# Designing a minibinder for a phage receiver domain

The target is the cyclic-phosphate processing Receiver domain-containing protein from unclassified Caudoviricetes.

Target sequence: MALSDYVLFLDDEREPAESLEHAEVARNYWEFVEIIEELGIPRHVAFDHDIGDDYYNGKKCAEYLAERFYDQPWDAKHFTYSIHSQNPVGAENIRAFLENMKRHFANE

Starting binder: SKVAQFAREQLAIFLARGQKEFDPKKIMRQAYRLLKKLLAQYKSLSKKEKNKITAEVMRDFEKLVKKAEKKYKKKKKQ

Folding the sequences together gives this model.
Amino acid sequence: MALSDYVLFLDDEREPAESLEHAEVARNYWEFVEIIEELGIPRHVAFDHDIGDDYYNGKKCAEYLAERFYDQPWDAKHFTYSIHSQNPVGAENIRAFLENMKRHFANE
Amino acid sequence: SKVAQFAREQLAIFLARGQKEFDPKKIMRQAYRLLKKLLAQYKSLSKKEKNKITAEVMRDFEKLVKKAEKKYKKKKKQ
Repeated sequence: MALSDYVLFLDDEREPAESLEHAEVARNYWEFVEIIEELGIPRHVAFDHDIGDDYYNGKKCAEYLAERFYDQPWDAKHFTYSIHSQNPVGAENIRAFLENMKRHFANE
Repeated sequence: SKVAQFAREQLAIFLARGQKEFDPKKIMRQAYRLLKKLLAQYKSLSKKEKNKITAEVMRDFEKLVKKAEKKYKKKKKQ
């Protein structure tokens, strides 16, 4: 309900597919944060894991997003995501984190 | 690289000029905007090179911001 009507595509090199052609694009962690601070929490995030820094990676972006949901737990329930990382460990880490987050906010 | 070192110096100057309110999130956003503007001047650098420099410089800058935050908290005890 309170989510902003845009999609955020996180990838340091690739462009979003045509189905996401109007997505905002973040090329690193700091750009991911900047876009969300400016436009609000997106209705959907397409995550990559490996985005040019070993520490400030896609998992770190997911952690930042979860911090935003602590003030607005209802939004976590309606938020959707996808993961296009070619790093299977990184992709699973992001998925597990976000599903745990959704369970947390669903139960309050 | 020379570009990264120049950028580090510019962000350090930005931080040293001081803040009326010490808000690390706002400082990091302002630093990123400054860095993006600085890197735009280097047209011979690819997007990939600029992204790599951005990550390197912002990581180092965050360490400076954490140090400055500790100093700020000490002043609030006065």

Every structure and binding outcome here comes from prediction, and none has been measured.

## 1. R59I and E62F

What happens when two charged residues on the binder's third helix, R59 and E62, become isoleucine and phenylalanine? The starting design has no reliable pose, so neither has known contacts. The pair is predicted to diminish binding. The mutant's placement is also uncertain, and neither swap can be singled out.

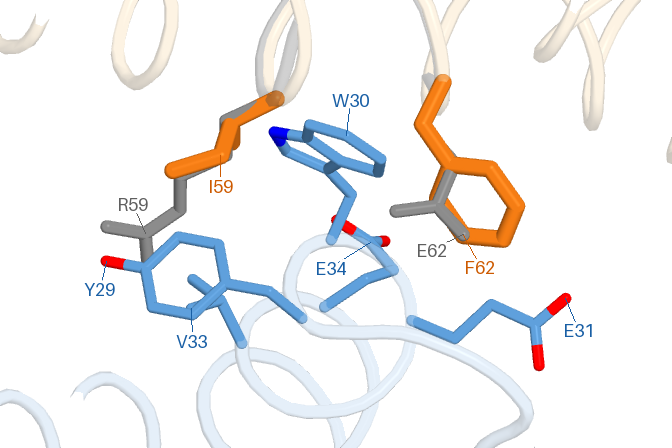
R59I and E62F near target Y29, W30, E31, V33 and E34, with the old binder laid onto the new pose, old side chains gray, new ones orange and target residues blue. In every panel, a dashed line is a polar contact in that particular model; the text goes by what most predictions agree on, which may be fewer bonds.

## 2. E62L

How does leucine alone fare at binder position 62, where glutamate has no established partner? This mutant is predicted to bind worse than the start. It finds no dependable pose, so contacts cannot say why.

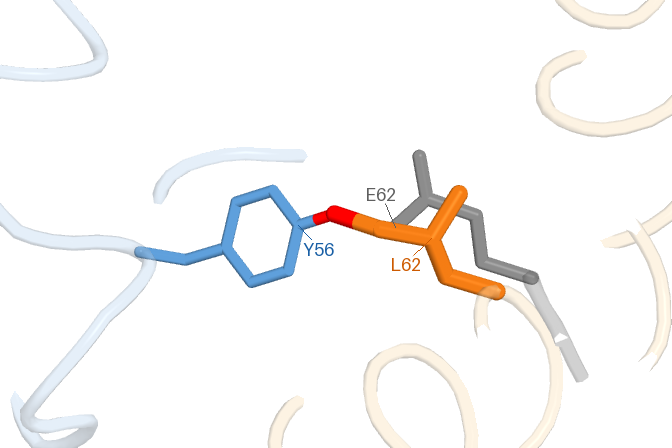
E62L beside target Y56.

## 3. E62Q

What if the binder's E62, still without a known contact, keeps its shape but loses its charge as glutamine? Predicted binding diminishes, and the pose stays unresolved. The starting design remains the running best.

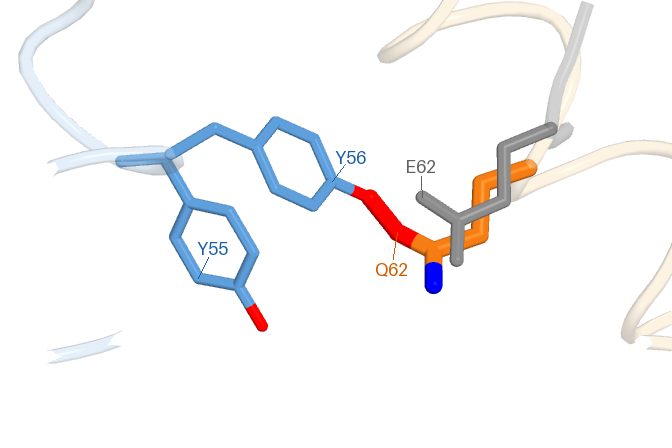
E62Q beside target Y55 and Y56.

## 4. Y32F

Y32, on the binder's second helix, has no trustworthy contacts yet. What does removing its hydroxyl do? The swap is predicted to boost binding, and the mutant becomes the running best. A defined pose appears, with F32 resting against target W30, E31 and E34. A plain ring may fit against the tryptophan and the glutamates' carbon stems without the cost of burying a hydroxyl.

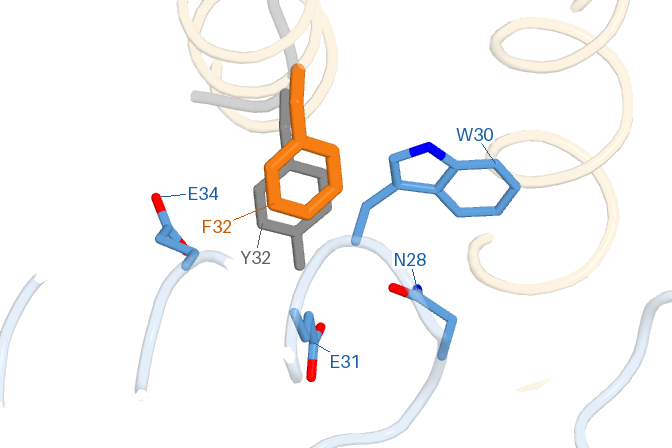
Y32F with target N28, W30, E31 and E34.

## 5. E62M

In the running best, binder E62 lies against target Y56 and hydrogen bonds to it. How does methionine compare? It is predicted to bind far worse. The pose becomes uncertain, perhaps because a greasy side chain cannot replace that hydrogen bond.

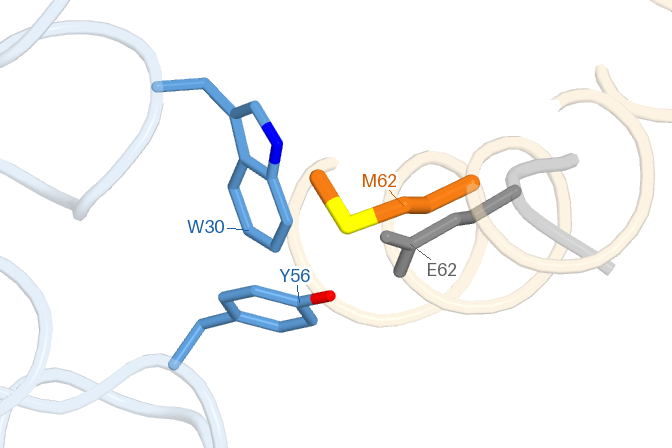
E62M with target W30 and Y56.

## 6. N51D

N51, on the binder's third helix, touches target R27 and hydrogen bonds to N28 and the backbone of R27 and I51. What does aspartate, similar in shape, do here? Predicted binding drops sharply, and no reliable pose survives. Asparagine can donate hydrogen bonds to backbone oxygens, whereas charged aspartate cannot, which may explain the loss.

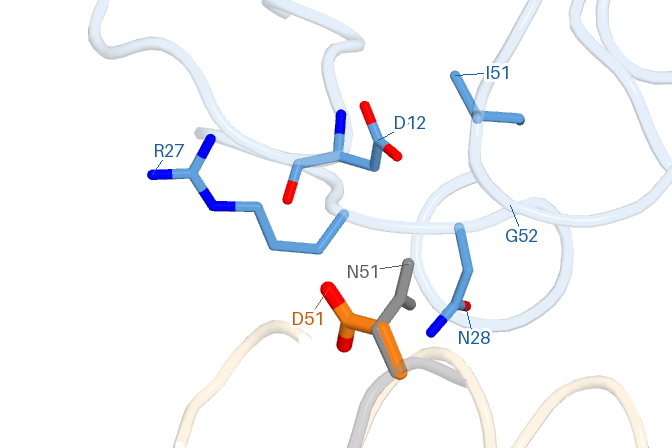
N51D laid onto the earlier design's pose, with target D12, R27, N28, I51 and G52.

## 7. E62Q

With F32 in place and binder E62 hydrogen bonded to target Y56, what does glutamine do at position 62? The mutant is predicted to bind much worse and loses its defined pose. Glutamine can form hydrogen bonds too, so polarity alone seems insufficient. The charged carboxylate may be a better acceptor for the tyrosine hydroxyl.

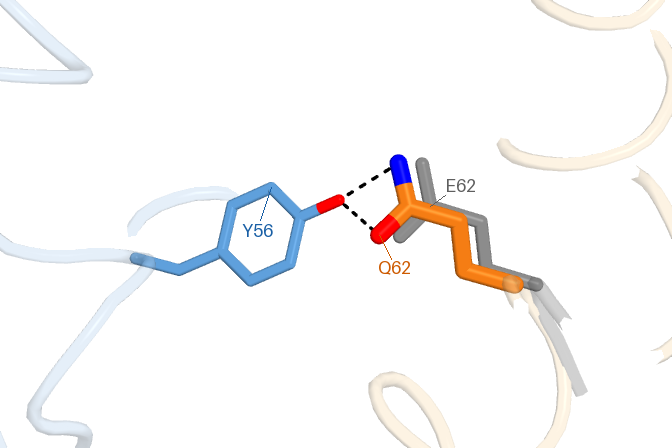
E62Q beside target Y56.

## 8. E62I

What about branched, hydrophobic isoleucine where binder E62 meets target Y56? This swap is predicted to diminish binding greatly. The binder no longer docks convincingly, which again fits a need for glutamate's carboxylate.

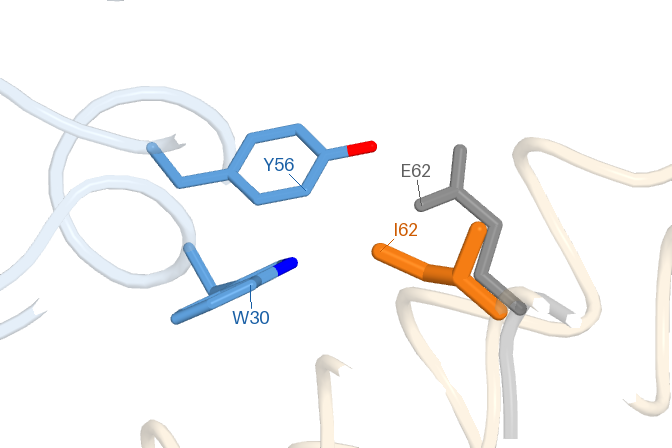
E62I with target W30 and Y56.

## 9. N51E

Binder N51 bonds to target N28 and the backbone of R27 and I51. How does the longer glutamate fare? Binding is predicted to be far worse, with no settled pose. Like aspartate, glutamate lacks a donor, and the target's nearby D12 may repel it.

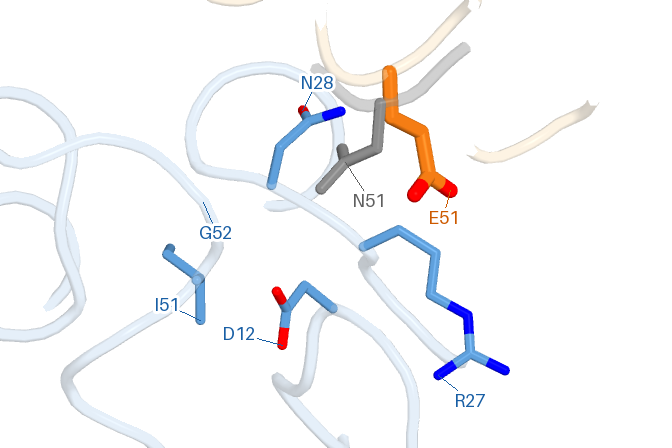
N51E with target D12, R27, N28, I51 and G52.

## 10. R29K

R29, on the binder's second helix, forms a salt bridge with target E37. Does it matter if lysine supplies the charge? Predicted binding is about the same, and the running best keeps arginine. K29 makes the same bridge, suggesting that either basic group can serve.

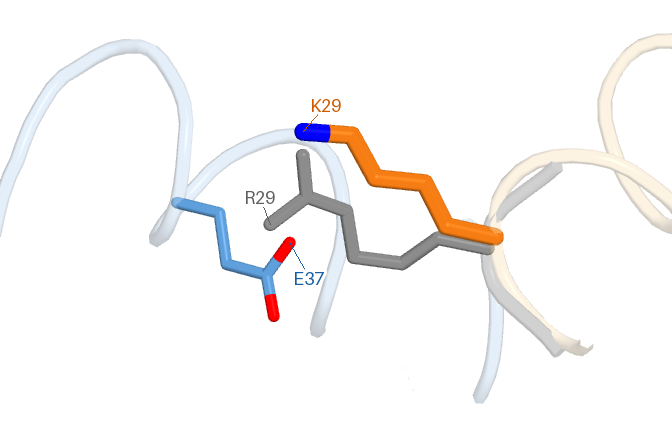
R29K beside target E37.

## 11. A55Y and R59H

On the binder's third helix, A55 touches target W30 and D53, while R59 lies against D53 and Y56 and forms a salt bridge with D53. What comes of tyrosine at 55 together with histidine at 59? The mutant is predicted to bind better and becomes the running best.

Binder Y55 presses against target N28, G52, D53 and Y56 and hydrogen bonds to the backbone of Y29, I51 and Y56. H59 keeps arginine's neighbors, with a hydrogen bond to D53 replacing the bridge. Elsewhere, binder M28 reaches target W30 and binder R29 reaches V33, while K48 loses its packing on target E13 and K47 nears the like-charged target R27. Tyrosine plausibly fills space that alanine leaves empty, but the swaps come together, so neither can take the credit.

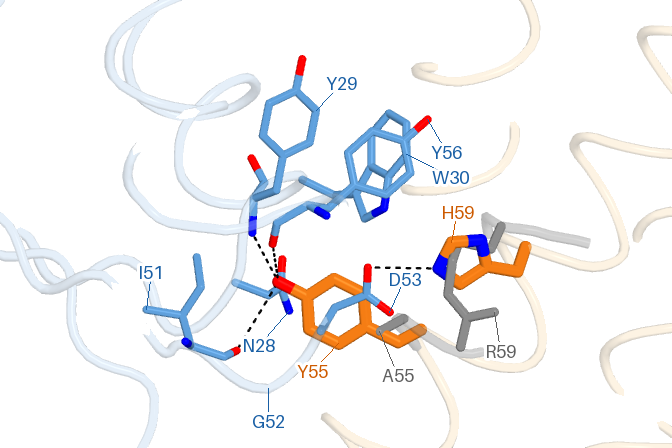
A55Y and R59H with target N28, Y29, W30, I51, G52, D53 and Y56.

## 12. R29L

Binder R29 now leans on target V33 and E37. What if it becomes uncharged leucine? This is predicted to boost binding, so L29 joins the running best. It packs against target E34 and E37, while binder R33 gains salt bridges to E34 and E38. Position 29 seems to benefit from nonpolar packing, with a neighbor handling the charges.

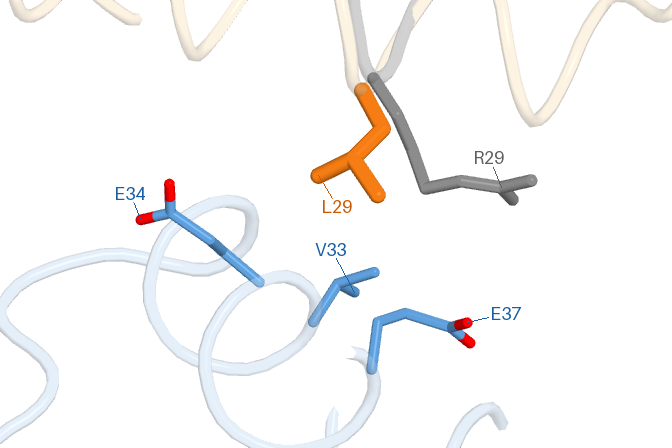
R29L with target V33, E34 and E37.

## 13. K73L

K73, late in the binder's third helix, makes no lasting contact with the target. What does leucine do there? Predicted binding is essentially unchanged, and the swap is not kept. Leucine makes no steady contact either, which probably explains the indifference.

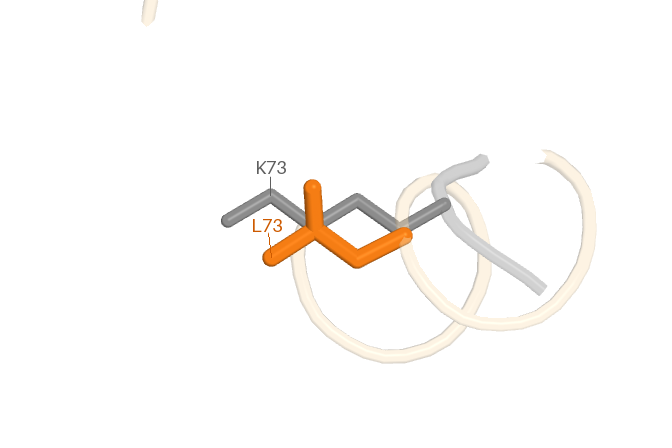
K73L, with no target residue close enough to draw.

## 14. L29M

Binder L29 sits against target E34 and E37. How does unbranched methionine compare? The mutant is predicted to bind better and takes over as the running best. M29 contacts target W30, V33 and E34, binder R33 gains a bridge to E37, and F32 loses touch with E34. Methionine's flexible reach probably gives it access to the hydrophobic patch formed by W30 and V33.

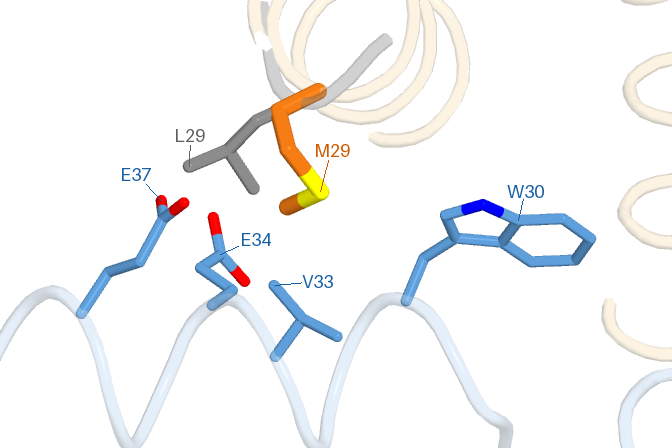
L29M with target W30, V33, E34 and E37.

## 15. F32L

Binder F32 rests on target W30 and E31. What happens with leucine, which is hydrophobic but has no ring? The swap is predicted to diminish binding severely. The pose becomes unreliable, suggesting that hydrophobicity alone cannot replace a broad, flat surface.

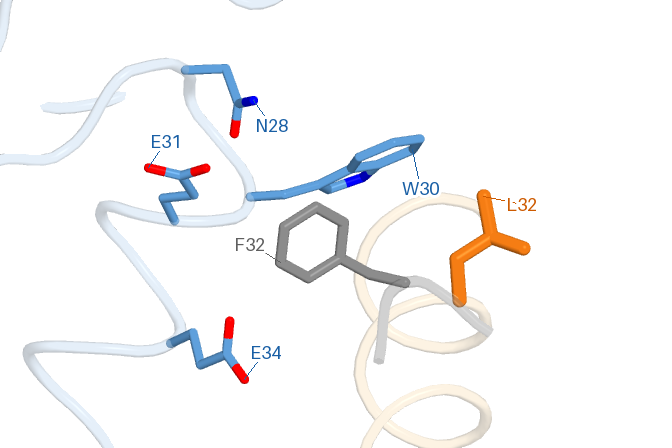
F32L with target N28, W30, E31 and E34.

## 16. N51E

In the current running best, binder N51 hydrogen bonds to target N28 and the backbone of R27. What does glutamate do in this setting? It is predicted to bind far worse. E51 only grazes those residues, and binder Y55 loses its packing on target Y56 and its bonds to the backbone of Y29 and Y56. Asparagine may therefore help seat the neighboring helical turn as well.

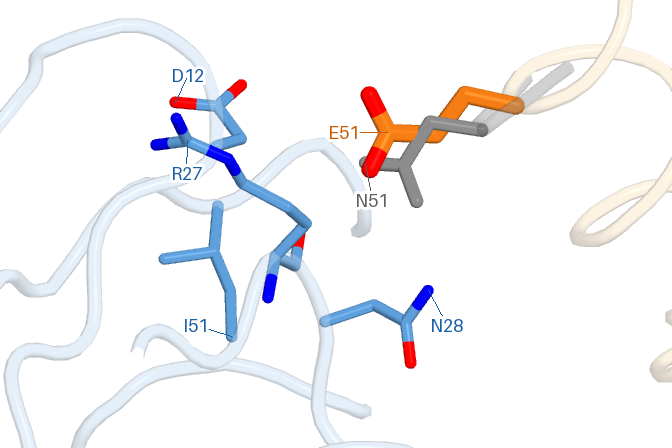
N51E with target D12, R27, N28 and I51.

## 17. F32V

How does the smaller valine fare in place of binder F32, against target W30 and E31? Predicted binding falls steeply. V32 touches target W30 and E34, but the surrounding contacts shift. Binder M29 loses W30 as M28 gains it, and K25 leaves target E67 for E37, which R33 releases. Valine seems too small to hold the second helix in the same position.

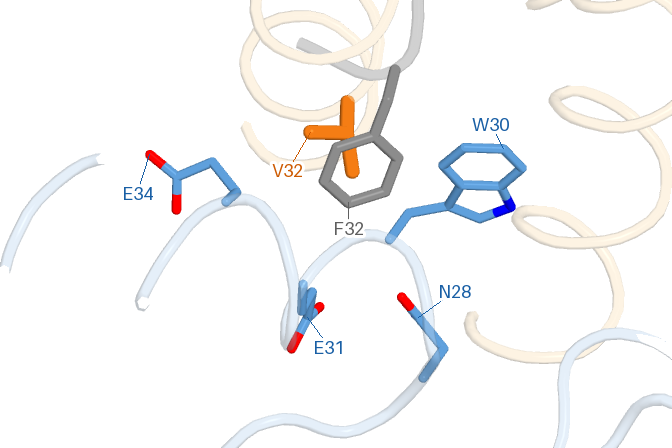
F32V with target N28, W30, E31 and E34.

## 18. F32W

And what of the larger tryptophan, where binder F32 meets target W30 and E31? The mutant is predicted to bind about equally well, so F32 stays. W32 keeps those partners, adds target N28 and E34, and hydrogen bonds to E34. A larger aromatic ring appears to fit, though the contacts do not explain why it brings no gain.

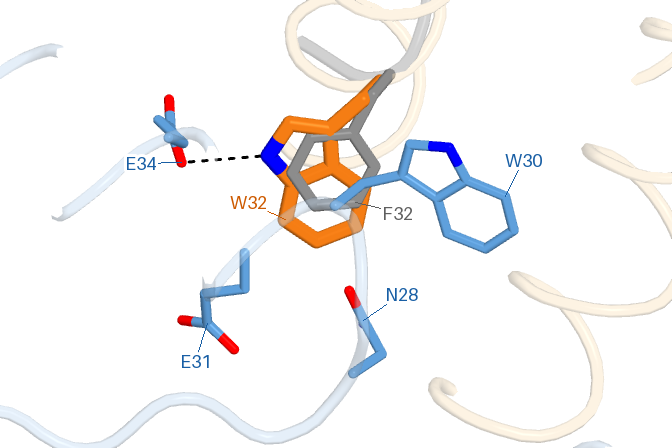
F32W with target N28, W30, E31 and E34.

## What this target wants from a binder

The best design overall is the mutant from step 14, carrying R29M, Y32F, A55Y and R59H. It has a confidently modelled interface and is predicted to bind far better than the start.

Final binder: SKVAQFAREQLAIFLARGQKEFDPKKIMMQAFRLLKKLLAQYKSLSKKEKNKITYEVMHDFEKLVKKAEKKYKKKKKQ

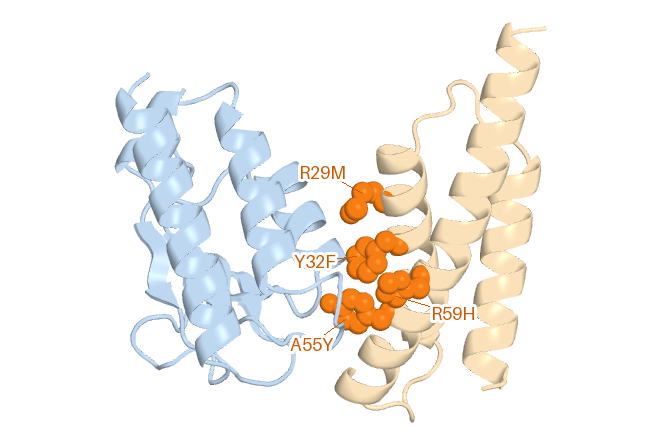
The whole final complex, with the target pale blue, the binder pale orange and side chains that differ from the start as orange spheres.

The predictions favor surrounding target W30, here with binder M29, F32, T54, Y55 and M58. Position 32 does best with phenylalanine or tryptophan. At position 29, methionine outdoes leucine, which outdoes arginine.

Along the target's loops, the predictions favor precise hydrogen bonding: asparagine at binder position 51 for target R27 and N28, and glutamate at 62 for target Y56. Binder Y55 and H59 are favored as a pair, reaching the target's backbone and D53.

Basic binder residues complement the acidic surroundings, with K25 meeting target E67, R33 meeting E34 and E37, K36 meeting E34, and K48 meeting E13. None of these is tested by a swap of its own.

The predictions argue against an acid at binder position 51, against leucine, valine or tyrosine at 32, and against trading E62 for glutamine or a hydrophobic residue.